Side-chain replacements in a nanobody directed at PqqD

The target is the pyrroloquinoline quinone biosynthesis protein PqqD from Actinomycetes.

Target sequence: MNTGHRVPRRVLGVRVRRVSGDLVIGIDTDALELTDVARLIYESADGRNRVADIVDIVAAAYDADPAEVSVDVREFLDDLAGRGVVEWAVEEPFR

Starting nanobody, numbered sequentially along the chain: EVQLLESGGGEVQPGGSLRLSCAASGFTVSGKAMSWYRQAPGKQREWVSVITNGGSTEYAESVKGRFTISRDNAKNTLYLQMSSLRAEDTAVYYCAKTLFSRGGEVYGLGAYWGQGTLVTVKP

In silico complex, binder last:
């Protein structure tokens, strides 16, 4: 599945708190703590960045090859979408 | 849904041993690099050890020779065998996915942090 063109957007109304610079996202009766790369991925899901753009942002921030991080970024965004923390906007044409 | 659940912590005397477990669900630990981290009171969470997808291991200098990371792919579980425990090893221990390492630093994903498992080394 080619998901690099999908545009993730943080779901409004999700409870998000900042604890010592990290994020804690409330999900039903559980909480998801996001630090480091995961926080950057979540914060980059702004309804404008495509998945491929987020991969590039992560790679640049950590001076890594986009290919080395691409799978984990996509899997994490899919998991966040499955939890209702992120949603997919209308697919964008290729850039 | 990805979850990591740590267990096996407890109170132990200096020089004692403990084995920590990390049960993974929602993904397989086989083919992934995995790490242990710890957080002592009032300190930032720090990296302790990594096992790569190929089975190579690395350790923080402070624990090298005393801790052994391993995994059981059939049980989808990561382990940390701790021996010769010291007071400074007192911390909450967490397992985590690892993305890559560079220049002696290990970069984890930074998600799926569970409650961890508390290790207390008493005087």
């Amino acid at each position: 599945m080619n998901t690099g063109h999908r545009v993730p957007r943080r779901v409004l109304g999700v409870r998000v708190r900042r604890v010592s610079g990290d994020l804690v996202i409330g999900i039903d009766t559980d909480a998801l703590e996001l630090t480091d790369v995961a926080r950057l991925i979540y914060e980059s899901a702004d309804g404008r960045n495509r998945v491929a753009d987020i991969v590039d942002i992560v790679a640049a921030a950590y001076d890594a090859d986009p290919a080395e991080v691409s799978v984990d970024v996509r899997e994490f965004l899919d998991d966040l979408a499955g939890r209702g923390v992120v949603e997919w906007a209308v697919e964008e044409p290729f850039r | 849904e990805v979850q990591l659940l740590e267990s096996g912590g407890g109170e132990v005397q200096p020089g004692g041993s403990l084995r920590l477990s990390c049960a993974a669900s929602g993904f397989t630990v086989s083919g992934k690099a995995m790490s242990w981290y710890r957080q002592a009171p009032g300190k930032q969470r720090e990296w302790v050890s990594v096992i790569t997808n190929g089975g190579s291991t690395e350790y923080a200098e402070s624990v090298k020779g005393r801790f052994t990371i391993s995994r059981d792919n059939a049980k989808n579980t990561l382990y940390l065998q701790m021996s010769s425990l010291r007071a400074e090893d007192t911390a909450v221990y967490y397992c985590a996915k690892t993305l890559f390492s560079r220049g002696g630093e290990v970069y984890g994903l930074g998600a799926y942090w569970g409650q961890g498992t508390l290790v207390t080394v008493k005087p």

None of these binders has been made or assayed, and all structures and binding effects are computed predictions.

1. Following Gly110Lys in the binder's CDR3 loop, the complex shows impaired predicted binding against the starting design, which serves as the reference until a variant surpasses it. Gly110 uses its backbone to hydrogen-bond with target Thr35, and the lysine variant cannot be placed reliably on the target. So close an approach of the main chains probably leaves little room for a side chain.

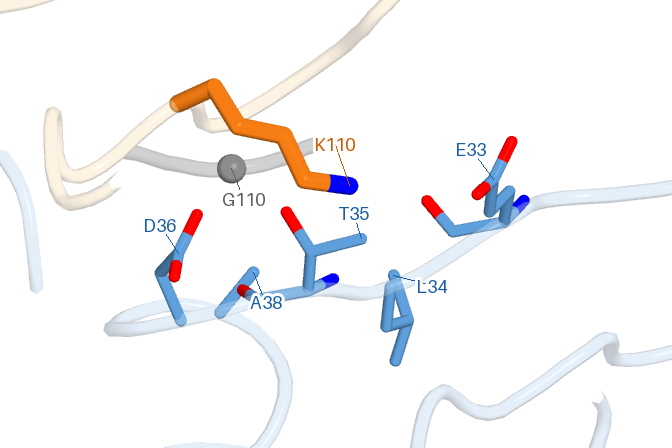
Gly110Lys, laid onto the reference pose, beside target Glu33 to Asp36 and Ala38, with the old side chain gray, the new one orange and target residues blue. In every panel, a dashed line is a polar contact in that particular model; the discussion ignores those that don't recur across predictions.

2. The modeled complex suggests that Arg102Ile, also in CDR3, loosens binding relative to the reference. Arg102 hydrogen-bonds to the backbone of target Tyr62 and Asp63 and rests against Asp63; with isoleucine, no dependable binding mode emerges. A branched hydrocarbon side chain may be a poor partner for this acidic target loop.

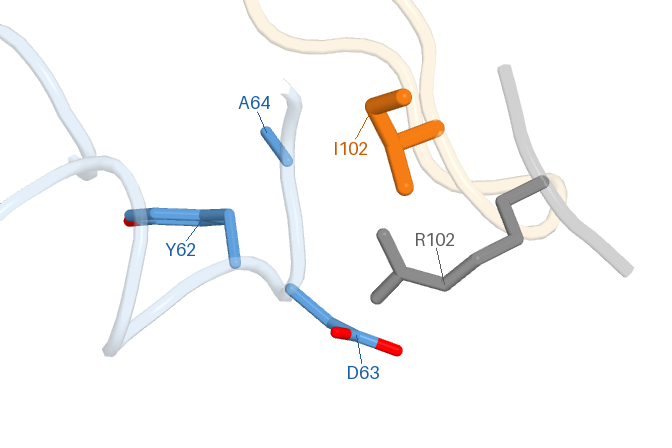
Arg102Ile beside target Tyr62, Asp63 and Ala64.

3. Where Lys32Asn in CDR1 and Tyr107Trp in CDR3 are made together, the binder's predicted affinity falls. In the reference, Lys32 forms a salt bridge with target Glu75, and Tyr107 lies against target Tyr62. Asparagine removes the charge and tryptophan adds bulk, but the variant's placement is uncertain and neither replacement can be blamed alone.

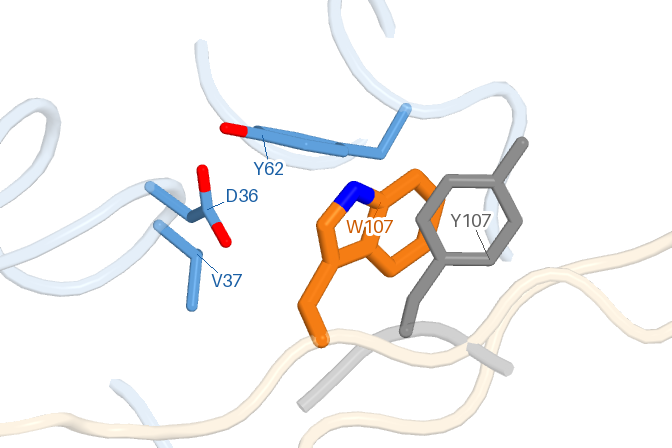
Tyr107Trp with target Asp36, Val37 and Tyr62.

4. For Leu99Pro in CDR3, the prediction is weaker binding than the reference. Leu99 sits against target Val37 and Asp72, whereas the proline variant has no well-defined position on the target. Proline has less reach and constrains the backbone, either of which could disturb this packing.

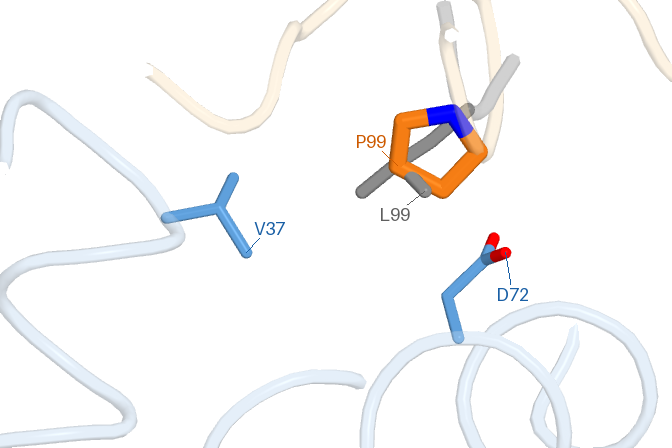
Leu99Pro with target Val37 and Asp72.

5. Following Ala111His in CDR3, computed binding is impaired. The methyl group of Ala111 meets the ring of target Phe76, and the histidine variant yields no trustworthy arrangement. A larger, more polar side chain plausibly fits badly in a space suited to alanine.

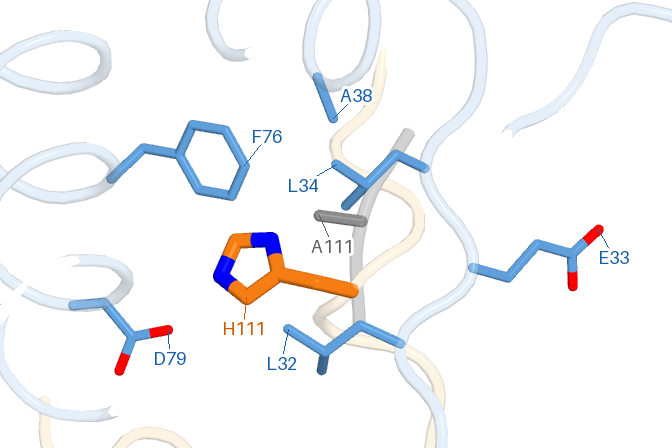
Ala111His among target residues including Leu34, Ala38, Phe76 and Asp79.

6. Modeling suggests that Leu99Asn loosens binding relative to the reference. What becomes of the leucine's contacts with target Val37 and Asp72 is unresolved, since the variant does not dock convincingly. Asparagine lacks proline's backbone constraint yet also fares worse, which points to lost hydrophobic packing as a shared cause.

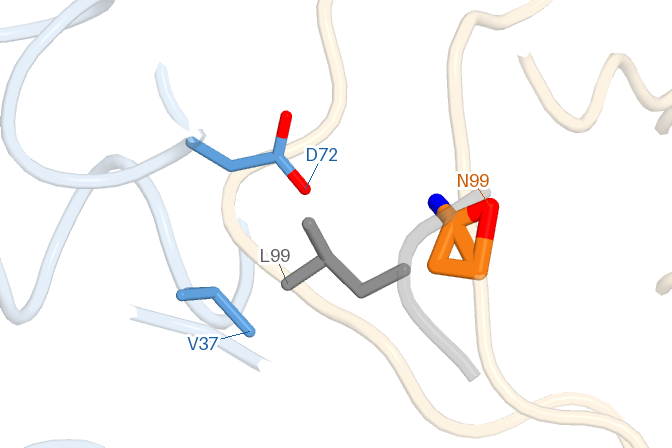
Leu99Asn, laid onto the reference pose, with target Val37 and Asp72.

7. Where Arg102Tyr is made, the expected affinity drops. No reliable geometry shows whether tyrosine can replace the arginine's hydrogen bonds to the backbone of target Tyr62 and Asp63. Together with isoleucine, this result suggests that the site disfavors bulky, largely hydrophobic side chains.

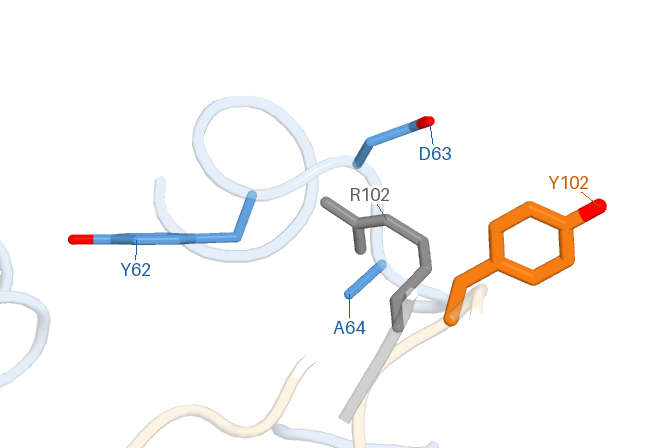
Arg102Tyr, superposed on the reference pose, near target Tyr62, Asp63 and Ala64.

8. For Gly108Pro in CDR3, the prediction is greatly improved binding, and this variant becomes the reference. Gly108 only grazes target Asp36 and Val37, whereas proline packs against Asp36. Elsewhere, binder Asn53 in CDR2 gains a hydrogen bond to target Glu68, and binder Leu99 reaches target Tyr62. In the binder's framework, Arg45 loses its salt bridge to target Glu33 and Trp113 its hydrogen bond to target Thr35. Besides adding contact surface, proline may hold the flexible loop in a shape suited to binding.

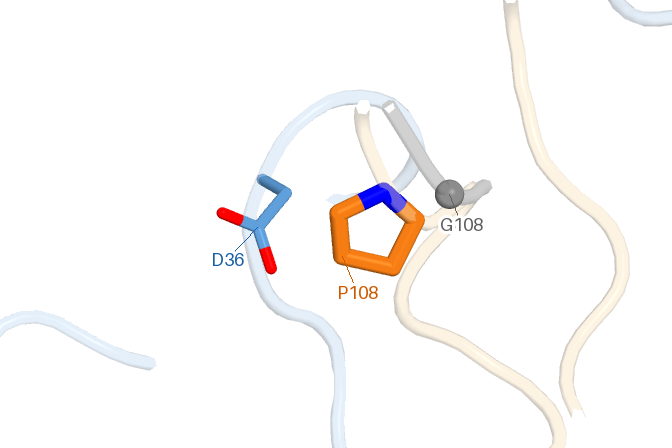
Gly108Pro next to target Asp36.

9. Following Ser101Arg and Pro108Lys, both in CDR3, the complex shows severely impaired predicted binding. Ser101 has only marginal contact with target Tyr62, Asp63 and Ala64, while Pro108 rests on target Asp36; the variant cannot be positioned with confidence. Positive charge near aspartates is thus no guarantee of benefit. Losing the proline is a likely contributor, although its effect is not separated from that of the arginine.

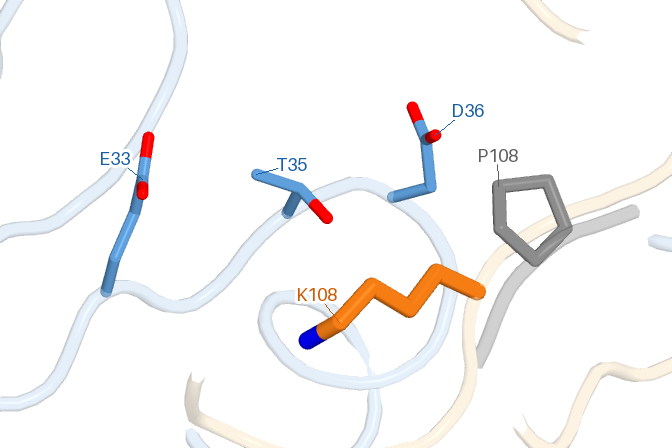
Pro108Lys with target Glu33, Thr35 and Asp36.

10. The modeled complex suggests that Lys32Arg with Gly110Ser loosens binding. Arg32 keeps the salt bridge to target Glu75 and adds one to Asp72, but Ser110 loses the glycine's hydrogen bonds to target Thr35. Neighboring Leu109 also loses its main-chain bonds to target Val37 and Ala38. New packing of binder Tyr107, Leu109 and Tyr112 on target Val37, Asp72 and Arg83, respectively, does not compensate. A side chain at position 110 may push the backbones apart, consistent with step 1, though the pairing prevents firm attribution.

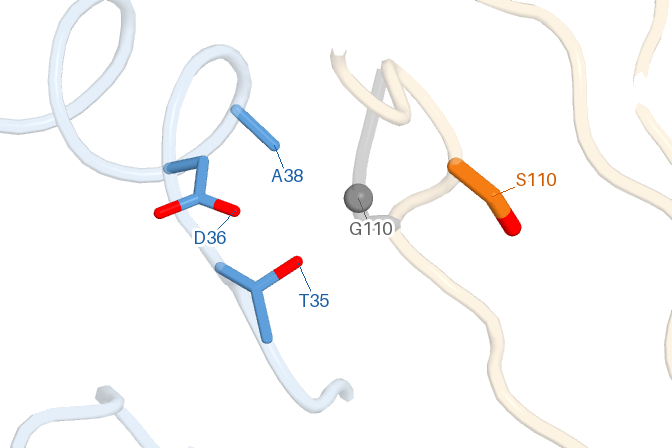
Gly110Ser beside target Thr35, Asp36 and Ala38.

11. Where Tyr107Val is made, predicted affinity is roughly preserved, and the reference keeps its tyrosine. Valine still contacts target Tyr62, so an aromatic ring seems unnecessary here. Binder Trp113 regains its hydrogen bond to target Thr35, while binder Lys97 loses its salt bridge to target Glu75 and binder Leu99 its packing on target Tyr62 and Ala64. These shifts may offset one another.

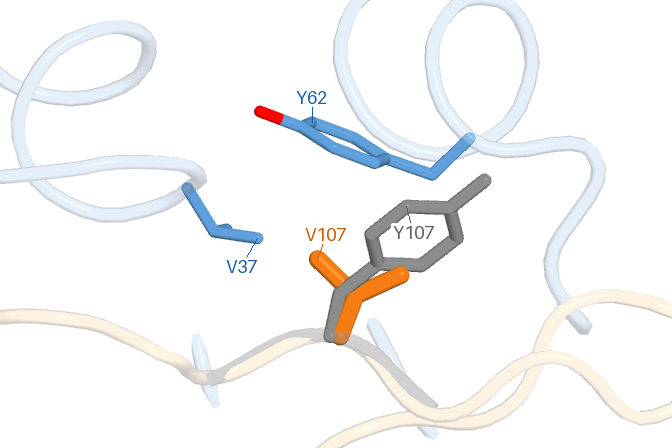
Tyr107Val with target Val37 and Tyr62.

12. For Leu109Val in CDR3, binding is computed to be weaker than in the reference. Leu109 packs against target Val37 and forms main-chain hydrogen bonds with Val37 and Ala38; valine retains only the bond to Ala38. Shorter and branched closer to the backbone, it probably both misses the hydrophobic contact and disturbs the alignment of the chains.

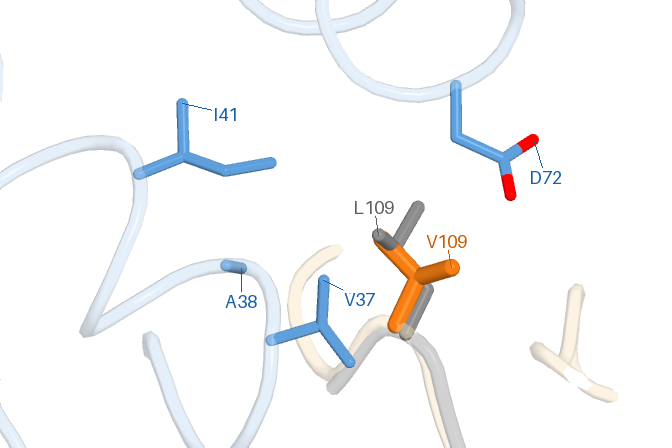
Leu109Val among target Val37, Ala38, Ile41 and Asp72.

13. Following Tyr112His at the end of CDR3, predicted binding is sharply impaired. Tyr112 lies against target Phe76 and hydrogen-bonds to target Asp79, and no credible pose is found for the variant. The smaller, more polar histidine ring may be unable to serve both of these helix residues at once.

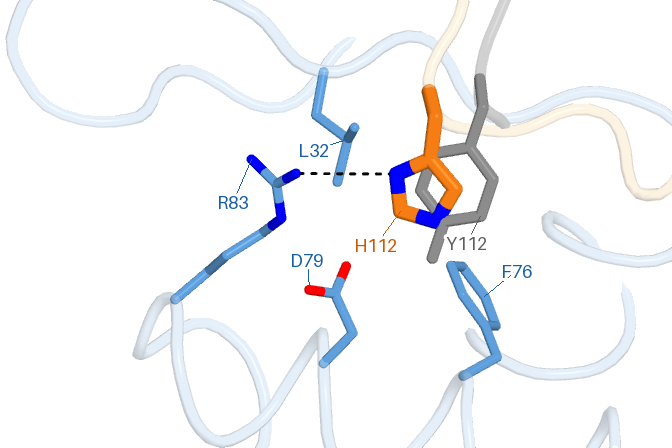
Tyr112His with target Leu32, Phe76, Asp79 and Arg83.

14. The modeled complex suggests that Arg102Lys leaves binding essentially unchanged, so the replacement is not carried forward. In the current reference, Arg102 engages target Asp63 through a main-chain hydrogen bond, packing and a salt bridge. Lysine keeps the hydrogen bond and packing and also touches target Ala64, but forms no salt bridge. That ion pair therefore appears dispensable when another polar residue lies along the loop.

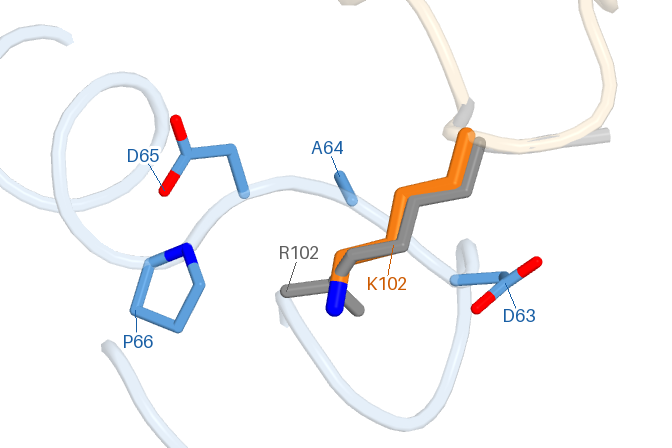
Arg102Lys alongside target Asp63, Ala64, Asp65 and Pro66.

15. Where Arg102His and Tyr112Trp are made together, predicted affinity climbs, and both enter the reference. His102 lacks the arginine's salt bridge but keeps the main-chain bond to target Asp63 and spreads over Asp63, Ala64 and Asp65. Trp112 preserves the contact with target Phe76 and the hydrogen bond to Asp79, and now packs against Asp79 as well. The backbone of binder Val2 gains a hydrogen bond to that aspartate, while binder Lys97 loses its salt bridge to target Glu75. Broader packing may explain the gain, but neither replacement can be credited separately.

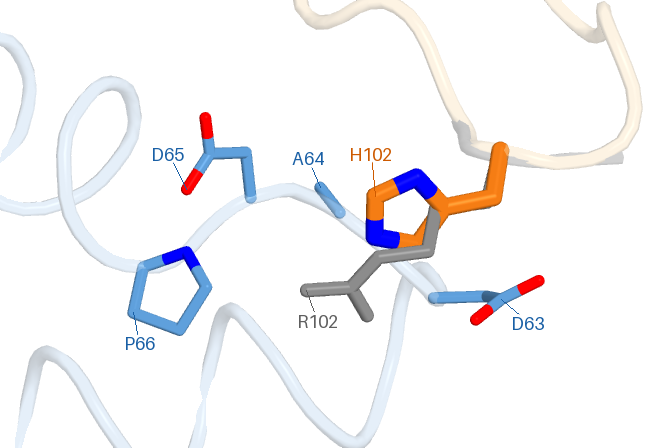
Arg102His alongside target Asp63, Ala64, Asp65 and Pro66.

16. For Phe100Val in CDR3, the prediction is improved binding, and the variant becomes the reference. Phe100 packs against target Tyr62, Ala64 and Val69 in the starting design, but by this step it merely brushes Ala64. Valine makes similarly faint contact with target Ala64 and Glu68, so the contacts do not explain the gain.

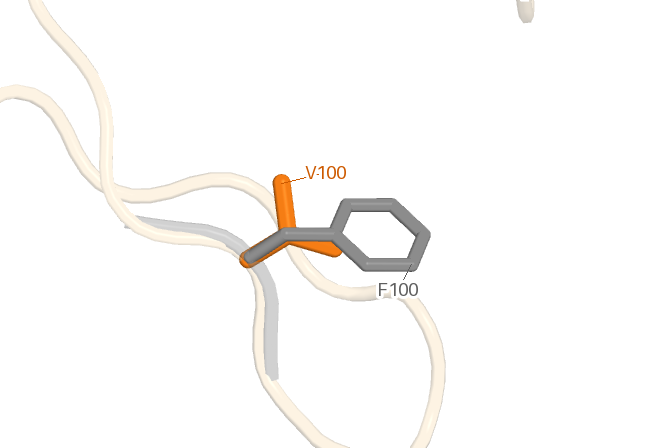
Phe100Val, with no target residue near enough to be drawn.

The design from step 16 ranks highest, with far better predicted binding than the start and a confidently modeled interface. It carries Phe100Val, Arg102His, Gly108Pro and Tyr112Trp.

Final sequence: EVQLLESGGGEVQPGGSLRLSCAASGFTVSGKAMSWYRQAPGKQREWVSVITNGGSTEYAESVKGRFTISRDNAKNTLYLQMSSLRAEDTAVYYCAKTLVSHGGEVYPLGAWWGQGTLVTVKP

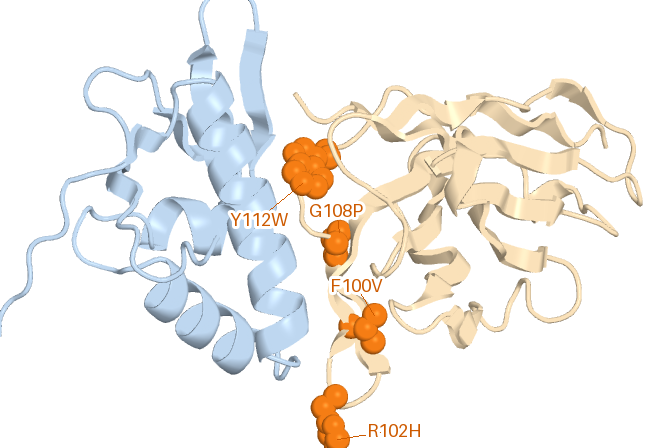
The whole final complex, with the target pale blue, the binder pale orange and the side chains that differ from the start as orange spheres.

The predictions favor a binder whose CDR3 runs closely along target Thr35 to Ala38, with proline at 108, leucine at 109 and glycine at 110, the latter two supplying main-chain hydrogen bonds. Against target Phe76 and Asp79, they favor a small residue at binder position 111 followed by a large aromatic hydrogen-bond donor, tyrosine or tryptophan, at 112. Binder Leu99 provides hydrophobic packing against target Val37, Tyr62, Ala64 and Val69. Binder position 102 suits arginine, lysine or, alongside Trp112, histidine against target Asp63. Valine is tolerated at 107 and, in the final setting, preferred to phenylalanine at 100. Binder Glu1, Lys32, Asn53 and Lys97 make polar contacts with target Arg83, Glu75, Glu68 and Asp72, respectively, although no step isolates their value. The predictions argue against adding a side chain at 110, shortening either leucine, placing histidine at 111 or 112, or putting isoleucine or tyrosine at 102.